# Side-chain swaps in a minibinder against a DUF2441 domain

A protein surface that mixes aromatic rings with charged side chains poses an awkward chemical problem. A binder has to shield the rings from water while leaving the neighboring charges either solvated or suitably paired. The target here, a DUF2441 domain-containing protein from the Terrabacteria group, offers such a site, with tryptophans and a tyrosine among arginines, histidines and glutamates.

The target sequence, possibly one domain of the full protein, is: MTRTTVFHVVTERPMRVGQRIVFDEGNRSGVWRRVHERAEEAARIQADPDAYEGVELDHHLAVALRELAMEEVRVRDFPALPSRMASLYVSRTREDAEAWCGLFTGWGRPTHQIVRMEIDGAVFAGDARNCFAGTADRDENLRLAARYWRNLPNPGGEEPITEVLAAGVIEVVEIVREVGANLPE

The starting binder, 69 residues long, is: MDPRKIKFSEKEQRVMSRVMQMLDDNPDMSFEDFFDKIRVIFMKLTGGNEKRTKELMVVAETIVLHSQL

Modelled complex:
Amino acid sequence: MTRTTVFHVVTERPMRVGQRIVFDEGNRSGVWRRVHERAEEAARIQADPDAYEGVELDHHLAVALRELAMEEVRVRDFPALPSRMASLYVSRTREDAEAWCGLFTGWGRPTHQIVRMEIDGAVFAGDARNCFAGTADRDENLRLAARYWRNLPNPGGEEPITEVLAAGVIEVVEIVREVGANLPE
Amino acid sequence: MDPRKIKFSEKEQRVMSRVMQMLDDNPDMSFEDFFDKIRVIFMKLTGGNEKRTKELMVVAETIVLHSQL
């Protein structure tokens, strides 16, 4: 168990110091919702992959197959890492959170606060370029999912697009900025 | 991703504003419908540049799917 300090830009509801939120199977991410829209179809493909040989899969189904493989490998081989299906996107530094806040307010996204939080649980910095397009080939999907969790160099050898995910017990320890309804200049 | 290093053109900023407004205005829209629509919008914005379109899609997916507070 590791406690980690992170920052988050609050966009839905204002938070309070001492507020605790748990990300686990009881509080799932939008990734979970997206996958479950296709889970039955993904299961049919995994049960009969030969029927899909040469078939170009719908993009959302390819995403579902990827995320199912990601969670399978995580549970099996990396259980200390956060589930993509039950995690919060966070920033490792205040500077990164401030930059996101500036982007959000510039876009007109409702934004309430920047908070500092302590995570009793898992934090993982992964490379979004390792998020592959899933296929009917289960073994290949699992191999590519393992690359993501191992943080291996992405296939293009490019600068990682780092995503920082947190799961477990998340506690707000400071409101470092209250963002007004009017956008800052 | 380092948001301090992300450079959005003025045109990209206006499109992101439109995308966020579309999400807010359509609370019953499925994630599939939303992401299909914005992929078309981003592909048009980038003039068919698949790499830049994917980068924009990653940003949108991150801020939409993982902001559950």

Every structure and outcome below is computed rather than measured, so all statements about binding are predictions.

The binder has three helices. Its N-terminal loop and helix 1 lie near the target's Leu103 and Trp107, helix 2 faces the target's Arg34, Arg38 and His60, and helix 3 runs past the target's Trp100 and Tyr89. Each step makes one swap in the working design, the best sequence found up to that point, and is judged against it.

## Step 1: threonine in place of Phe35

Threonine at binder position 35, in helix 2, is far inferior by the score. Phenylalanine lies against the target's Arg34, whereas threonine touches the target's His60 instead. An aromatic ring offers a broad face to an arginine side chain, and a small polar residue probably cannot replace it. The working design keeps Phe35.

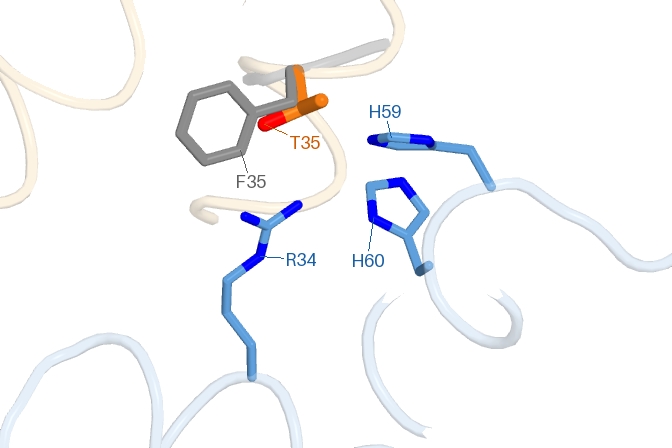
Threonine in place of Phe35, with the old side chain in gray, the new one in orange, and the target's Arg34, His59 and His60 in blue. Dashes in these pictures mark polar contacts in a single prediction; some don't hold up in repeat predictions, and the text doesn't count them.

## Step 2: tryptophan in place of Glu32

The score puts tryptophan at this helix 2 position far below the working design. Glu32 forms a salt bridge with the target's Arg38, although it also sits near the negative Glu37. Tryptophan keeps contact with the target's His60 and adds a backbone hydrogen bond to it, but loses Arg38. The ion pair seems to be worth more than relief from repulsion, though the ring's bulk may also hurt. Glu32 stays.

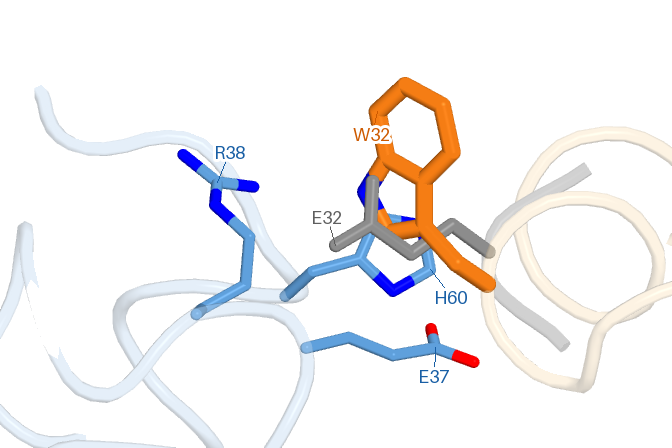
Tryptophan in place of Glu32, beside the target's Glu37, Arg38 and His60.

## Step 3: methionine in place of Phe35

With methionine at position 35, the design is far inferior by the score. The new side chain misses the target's Arg34 and only grazes His60. The binder also moves, and its Phe31 loses contact with the target's Gly30 and Arg33. Methionine is hydrophobic and fairly large, so those properties alone appear insufficient here. The swap is dropped.

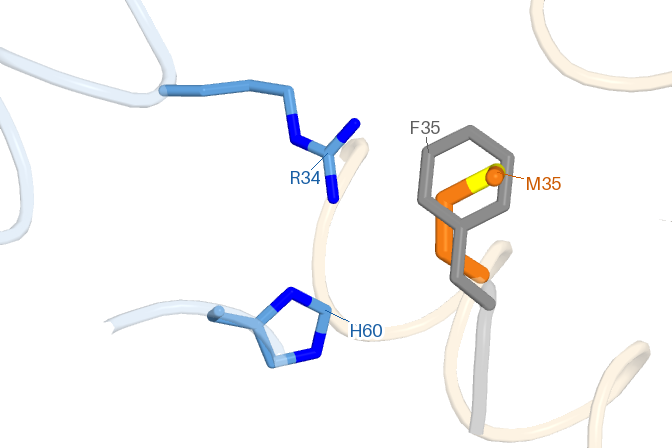
Methionine in place of Phe35, with the target's Arg34 and His60.

## Step 4: leucine in place of Ser30

Leucine in the loop just before helix 2 is superior by the score. Serine hardly reaches the target's Glu37, but leucine rests against it. Backbone hydrogen bonds also appear, from the binder's Met29 to the target's Arg33 and from the binder's Phe31 and Glu32 to the target's Glu37.

Exposed backbone NH groups at the start of a helix are natural partners for a carboxylate. Leucine may cover the glutamate's methylene groups and help seat the helix for these bonds. Leu30 joins the working design.

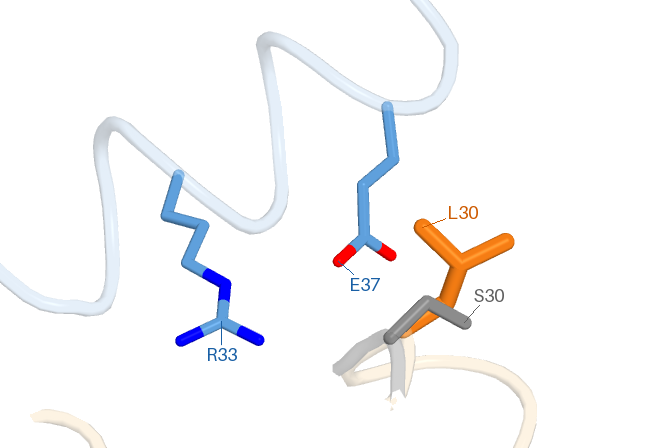
Leucine in place of Ser30, next to the target's Arg33 and Glu37.

## Step 5: glutamate in place of Asp28

Lengthening this acidic loop residue leaves the score essentially unchanged. Aspartate and glutamate both make only glancing contact with the target's Arg33. The extra methylene produces no salt bridge, despite the opposite charge nearby, and Asp28 is retained.

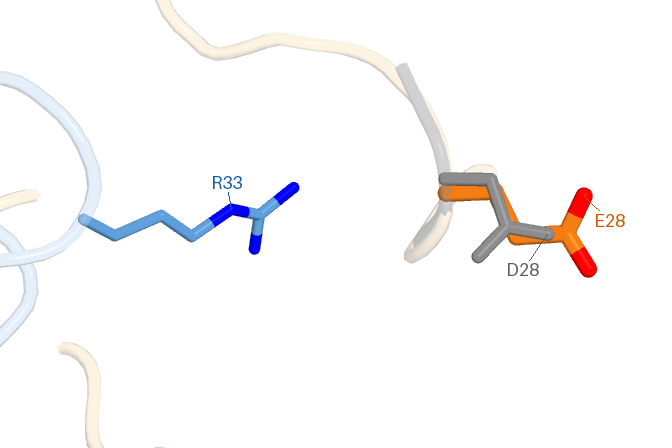
Glutamate in place of Asp28, near the target's Arg33.

## Step 6: isoleucine in place of Phe35

Isoleucine at position 35 proves far inferior by the score. It touches the target's His59 rather than Arg34. The binder's Phe31 again loses the target's Gly30 and Arg33, and the Met29 hydrogen bond to Arg33 disappears. Polar, flexible and branched replacements have all given up the Arg34 contact, which suggests that the flat ring is what suits this spot. Phe35 remains.

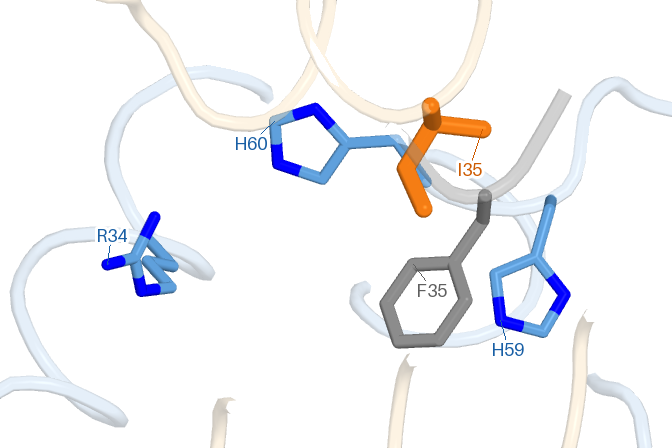
Isoleucine in place of Phe35, among the target's Arg34, His59 and His60.

## Step 7: arginine in place of Leu65

By the score, arginine at this helix 3 position is far inferior. In the working design, Leu65 just brushes the target's Val31. With arginine, the prediction finds no reliable placement for the binder, so no new contacts can be trusted. A long, charged side chain may be hard to accommodate where leucine fits. The swap is set aside.

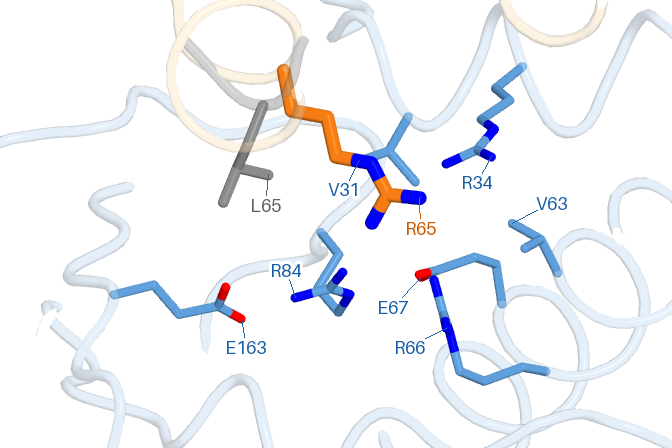
Arginine in place of Leu65, overlaid on the earlier design's pose, with the target's Val31, Arg34, Val63, Arg66, Glu67, Arg84 and Glu163.

## Step 8: arginine in place of Ile63

Arginine at position 63, also in helix 3, is inferior by the score. Isoleucine nestles among the target's Trp100, Phe104 and Trp107. Arginine keeps only Trp107 and brings its positive charge near the target's Arg109, with the binder adopting a different orientation. Lost hydrophobic contact is a likely cost, and repulsion may add to it. Ile63 is kept.

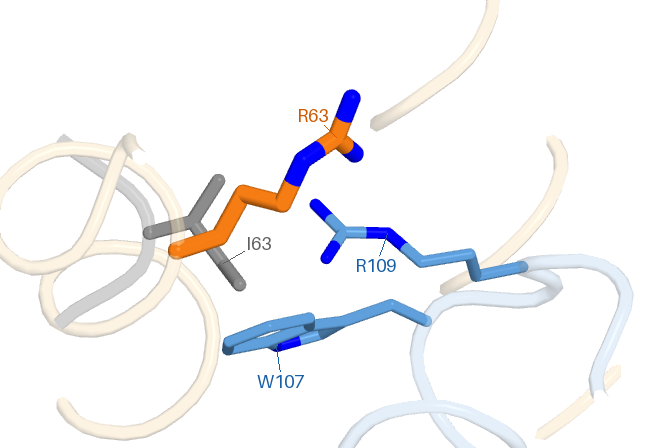
Arginine in place of Ile63, with the old binder overlaid on the new pose beside the target's Trp107 and Arg109.

## Step 9: proline in place of Val59

Proline at position 59 gives a design far inferior by the score. Both valine and proline touch the target's Trp107, so the contacts do not explain the drop. Proline lacks the backbone NH needed for helical hydrogen bonding, and it plausibly disturbs helix 3. The working design retains Val59.

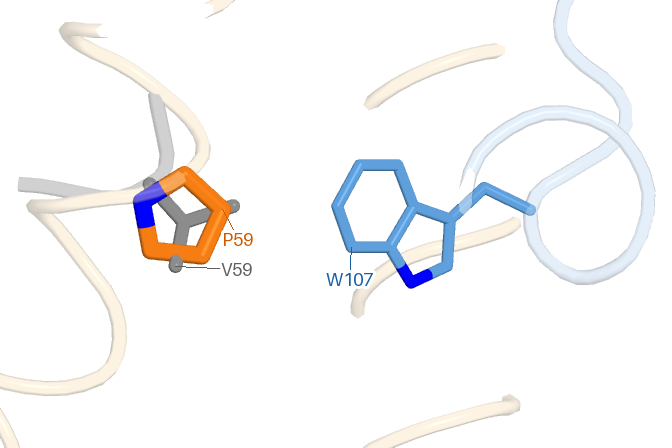
Proline in place of Val59, against the target's Trp107.

## Step 10: isoleucine in place of Ser17

This swap in helix 1 is inferior by the score. Serine and isoleucine both contact the target's Trp107, and the binder's Ile6 even gains a contact with the target's Trp100. No lost interaction accounts for the result. A bulkier, branched residue may simply fit less well here, and Ser17 stays.

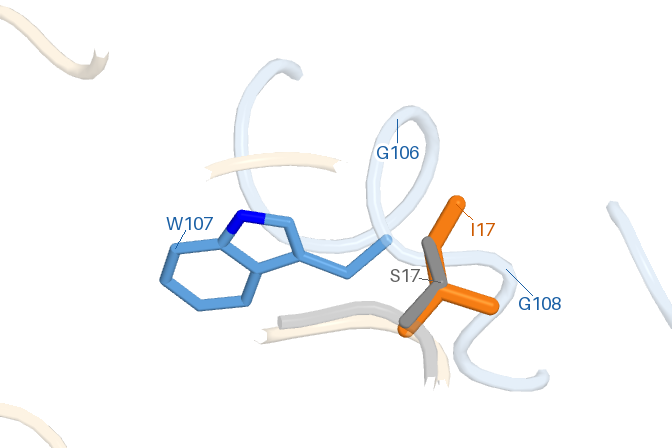
Isoleucine in place of Ser17, alongside the target's Gly106, Trp107 and Gly108.

## Step 11: alanine in place of Leu65

Trimming position 65 to alanine makes the design inferior by the score. Leucine's light touch on the target's Val31 gives way to an alanine contact with Tyr89, while the binder's Thr62 loses that same tyrosine. Taken with the arginine result, this suggests a preference for a medium-sized nonpolar side chain, even though leucine's direct contact is slight. Leu65 is kept.

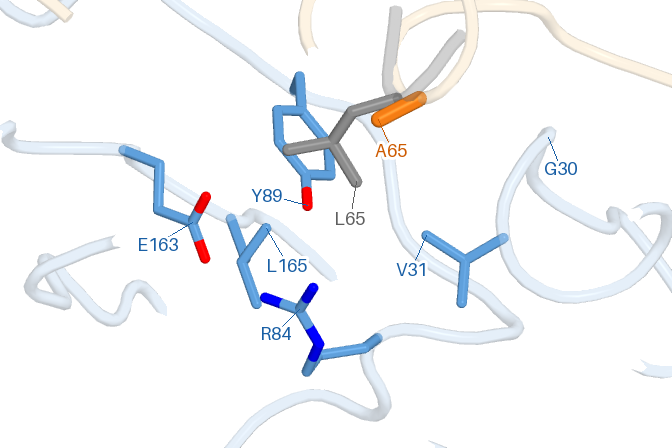
Alanine in place of Leu65, with the target's Gly30, Val31, Arg84, Tyr89, Glu163 and Leu165.

## Step 12: alanine in place of Asp24

Alanine at this helix 1 position is level with the working design by the score. Asp24 forms a salt bridge with the target's Arg109, whereas alanine makes no consistent target contact. Meanwhile, the binder's Ile63 regains a backbone hydrogen bond to Arg109, and its Ile6 touches the target's Trp100. Either these compensate or the salt bridge contributes little. With nothing gained overall, Asp24 stays.

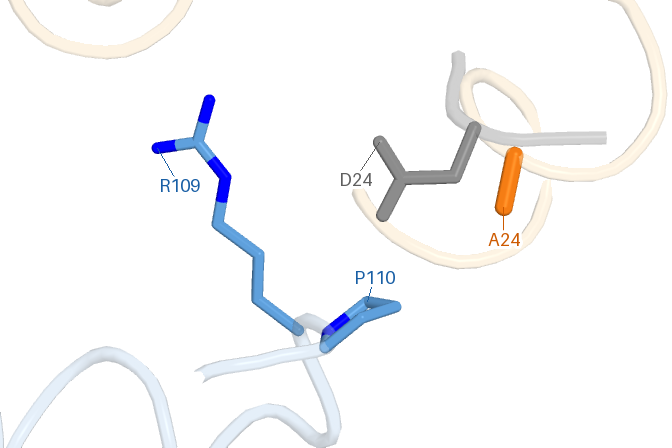
Alanine in place of Asp24, near the target's Arg109 and Pro110.

## Step 13: lysine in place of Ile63

The lysine variant is far inferior by the score. Like arginine, it keeps the target's Trp107, loses Trp100 and Phe104, and leaves the binder in another orientation. The two results together imply that this aromatic cluster prefers a compact hydrophobic residue to a long cation. Ile63 remains in the working design.

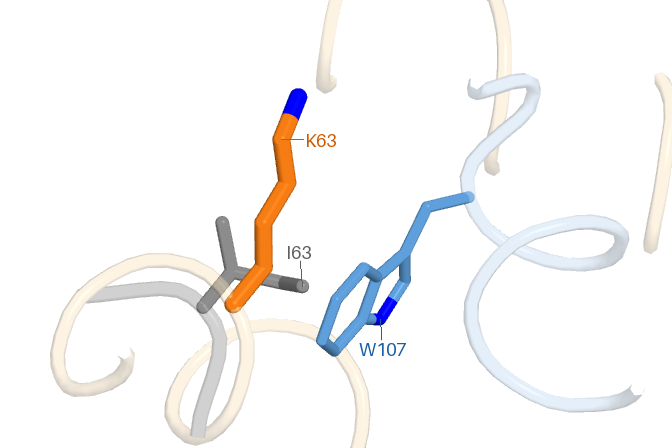
Lysine in place of Ile63, with the old binder overlaid on the new pose next to the target's Trp107.

## Step 14: threonine in place of Phe31

Threonine at the start of helix 2 is far inferior by the score. Phe31 spans the target's Gly30, Arg33 and Arg34, and its backbone bonds to Glu37. Threonine retains only Arg34 from this set and engages His60 as the binder slides. The Met29 bond to the target's Arg33 is also lost. Glycine has no side chain, so a large ring can lie close to the target helix there, probably anchoring the binder in a way threonine cannot. The swap is discarded.

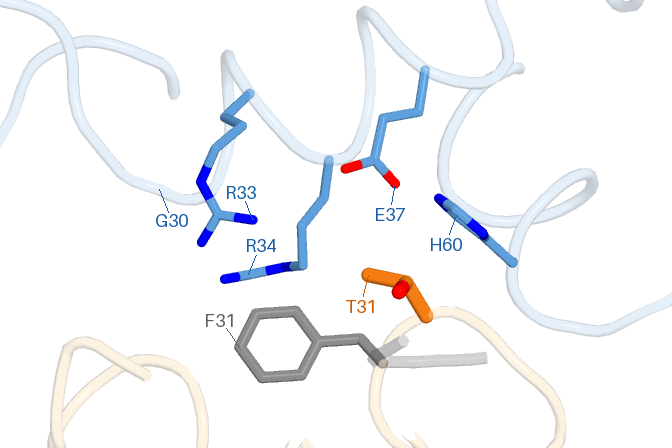
Threonine in place of Phe31, with the target's Gly30, Arg33, Arg34, Glu37 and His60.

## Step 15: leucine in place of Phe8

Leucine in the N-terminal loop is far superior by the score. Phenylalanine touches the target's Leu103 and Trp107, while leucine touches only Trp107, so the explanation seems to lie in the repositioning of the binder that accompanies the swap.

The binder's Asp2 leaves the similarly charged Asp96 of the target, forms a salt bridge with Arg129 and rests against Ile161. The binder's Pro3 reaches the target's Trp107, while its Met1 gives up contacts with Trp100 and Thr162. The smaller side chain may let the loop settle where it exchanges a repulsion for an attraction. Leu8 is carried forward with Leu30.

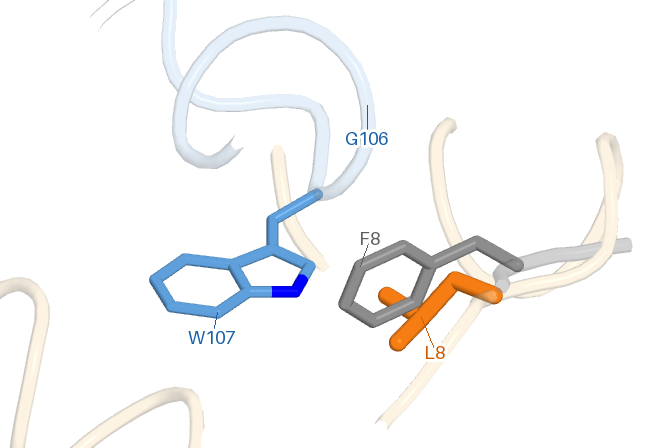
Leucine in place of Phe8, with the old binder overlaid on the new pose by the target's Gly106 and Trp107.

## Step 16: arginine in place of Gln13

The score barely distinguishes this helix 1 variant from the working design. Gln13 hydrogen-bonds to the backbone of the target's Gly106 and touches both that residue and Trp107. Arginine loses the bond and Trp107 but lies along Gly106 and Gly108, and the binder's Ser17 also comes to rest on Gly108. The exchange appears roughly even, and Gln13 is retained.

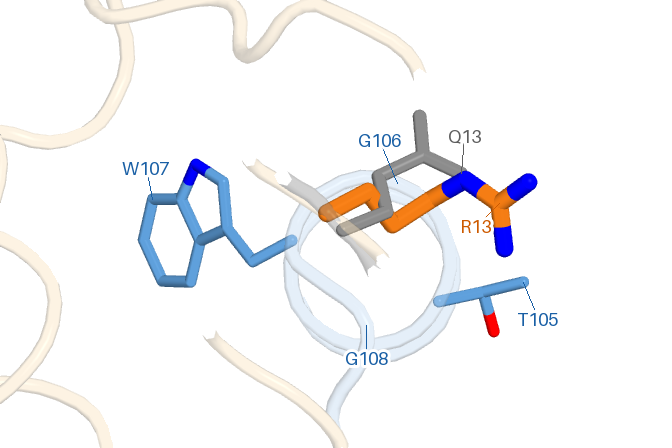
Arginine in place of Gln13, beside the target's Thr105, Gly106, Trp107 and Gly108.

## Step 17: glutamine in place of Glu61

Removing this helix 3 charge gives a design comparable by the score. Glu61 forms a salt bridge with the target's Arg34 and a hydrogen bond with His59, while glutamine only skims both. An unfavorable approach between the binder's Arg4 and the target's Arg129 also disappears. That relief may offset the loss, or the polar bonds may barely repay the cost of shedding water. Glu61 stays.

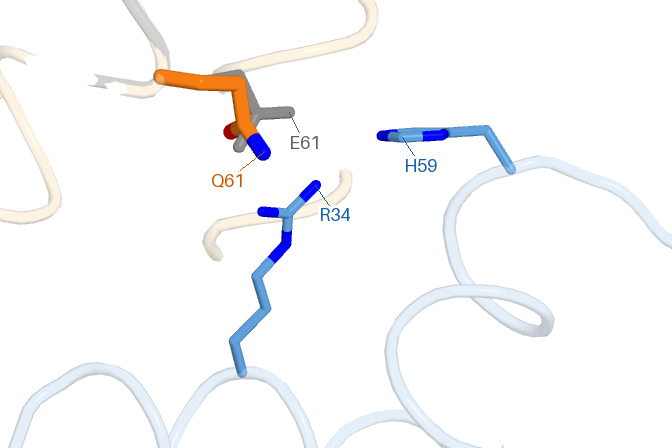
Glutamine in place of Glu61, with the target's Arg34 and His59.

## The resulting design

The best design overall carries leucine in place of Ser30 and leucine in place of Phe8. It is far superior to the starting binder by the score, and its interface is predicted with confidence.

Its sequence is: MDPRKIKLSEKEQRVMSRVMQMLDDNPDMLFEDFFDKIRVIFMKLTGGNEKRTKELMVVAETIVLHSQL

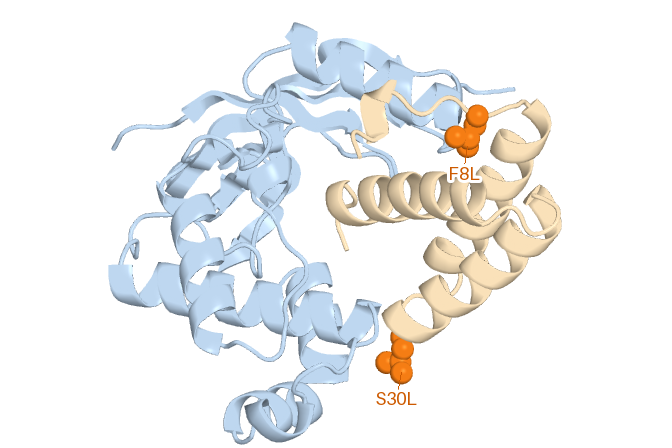
The whole final complex, with the target in pale blue, the binder in pale orange and the side chains that differ from the start as orange spheres.

## What this target wants from a binder

Along the target helix bearing Gly30, Arg33 and Arg34, the predictions favor aromatic rings at binder positions 31 and 35. Beside them, they favor leucine at 30 against the target's Glu37 and glutamate at 32 paired with its Arg38.

Around the target's Trp107, they favor moderate nonpolar side chains: leucine rather than phenylalanine at binder position 8, valine at 59 and isoleucine at 63. Position 17 does better with a small serine than with isoleucine. Leucine also suits position 65, which meets the target's Tyr89 in the final model.

Polar contacts appear unequal in value. The salt bridges from the binder's Asp24 and Glu61 can each be removed with little predicted effect, and positions 13 and 28 tolerate the alternatives tried.

The predictions argue against replacing either helix 2 ring with a nonaromatic residue, putting tryptophan at 32, placing positive charge at 63 or 65, shrinking 65 to alanine, or introducing proline within helix 3.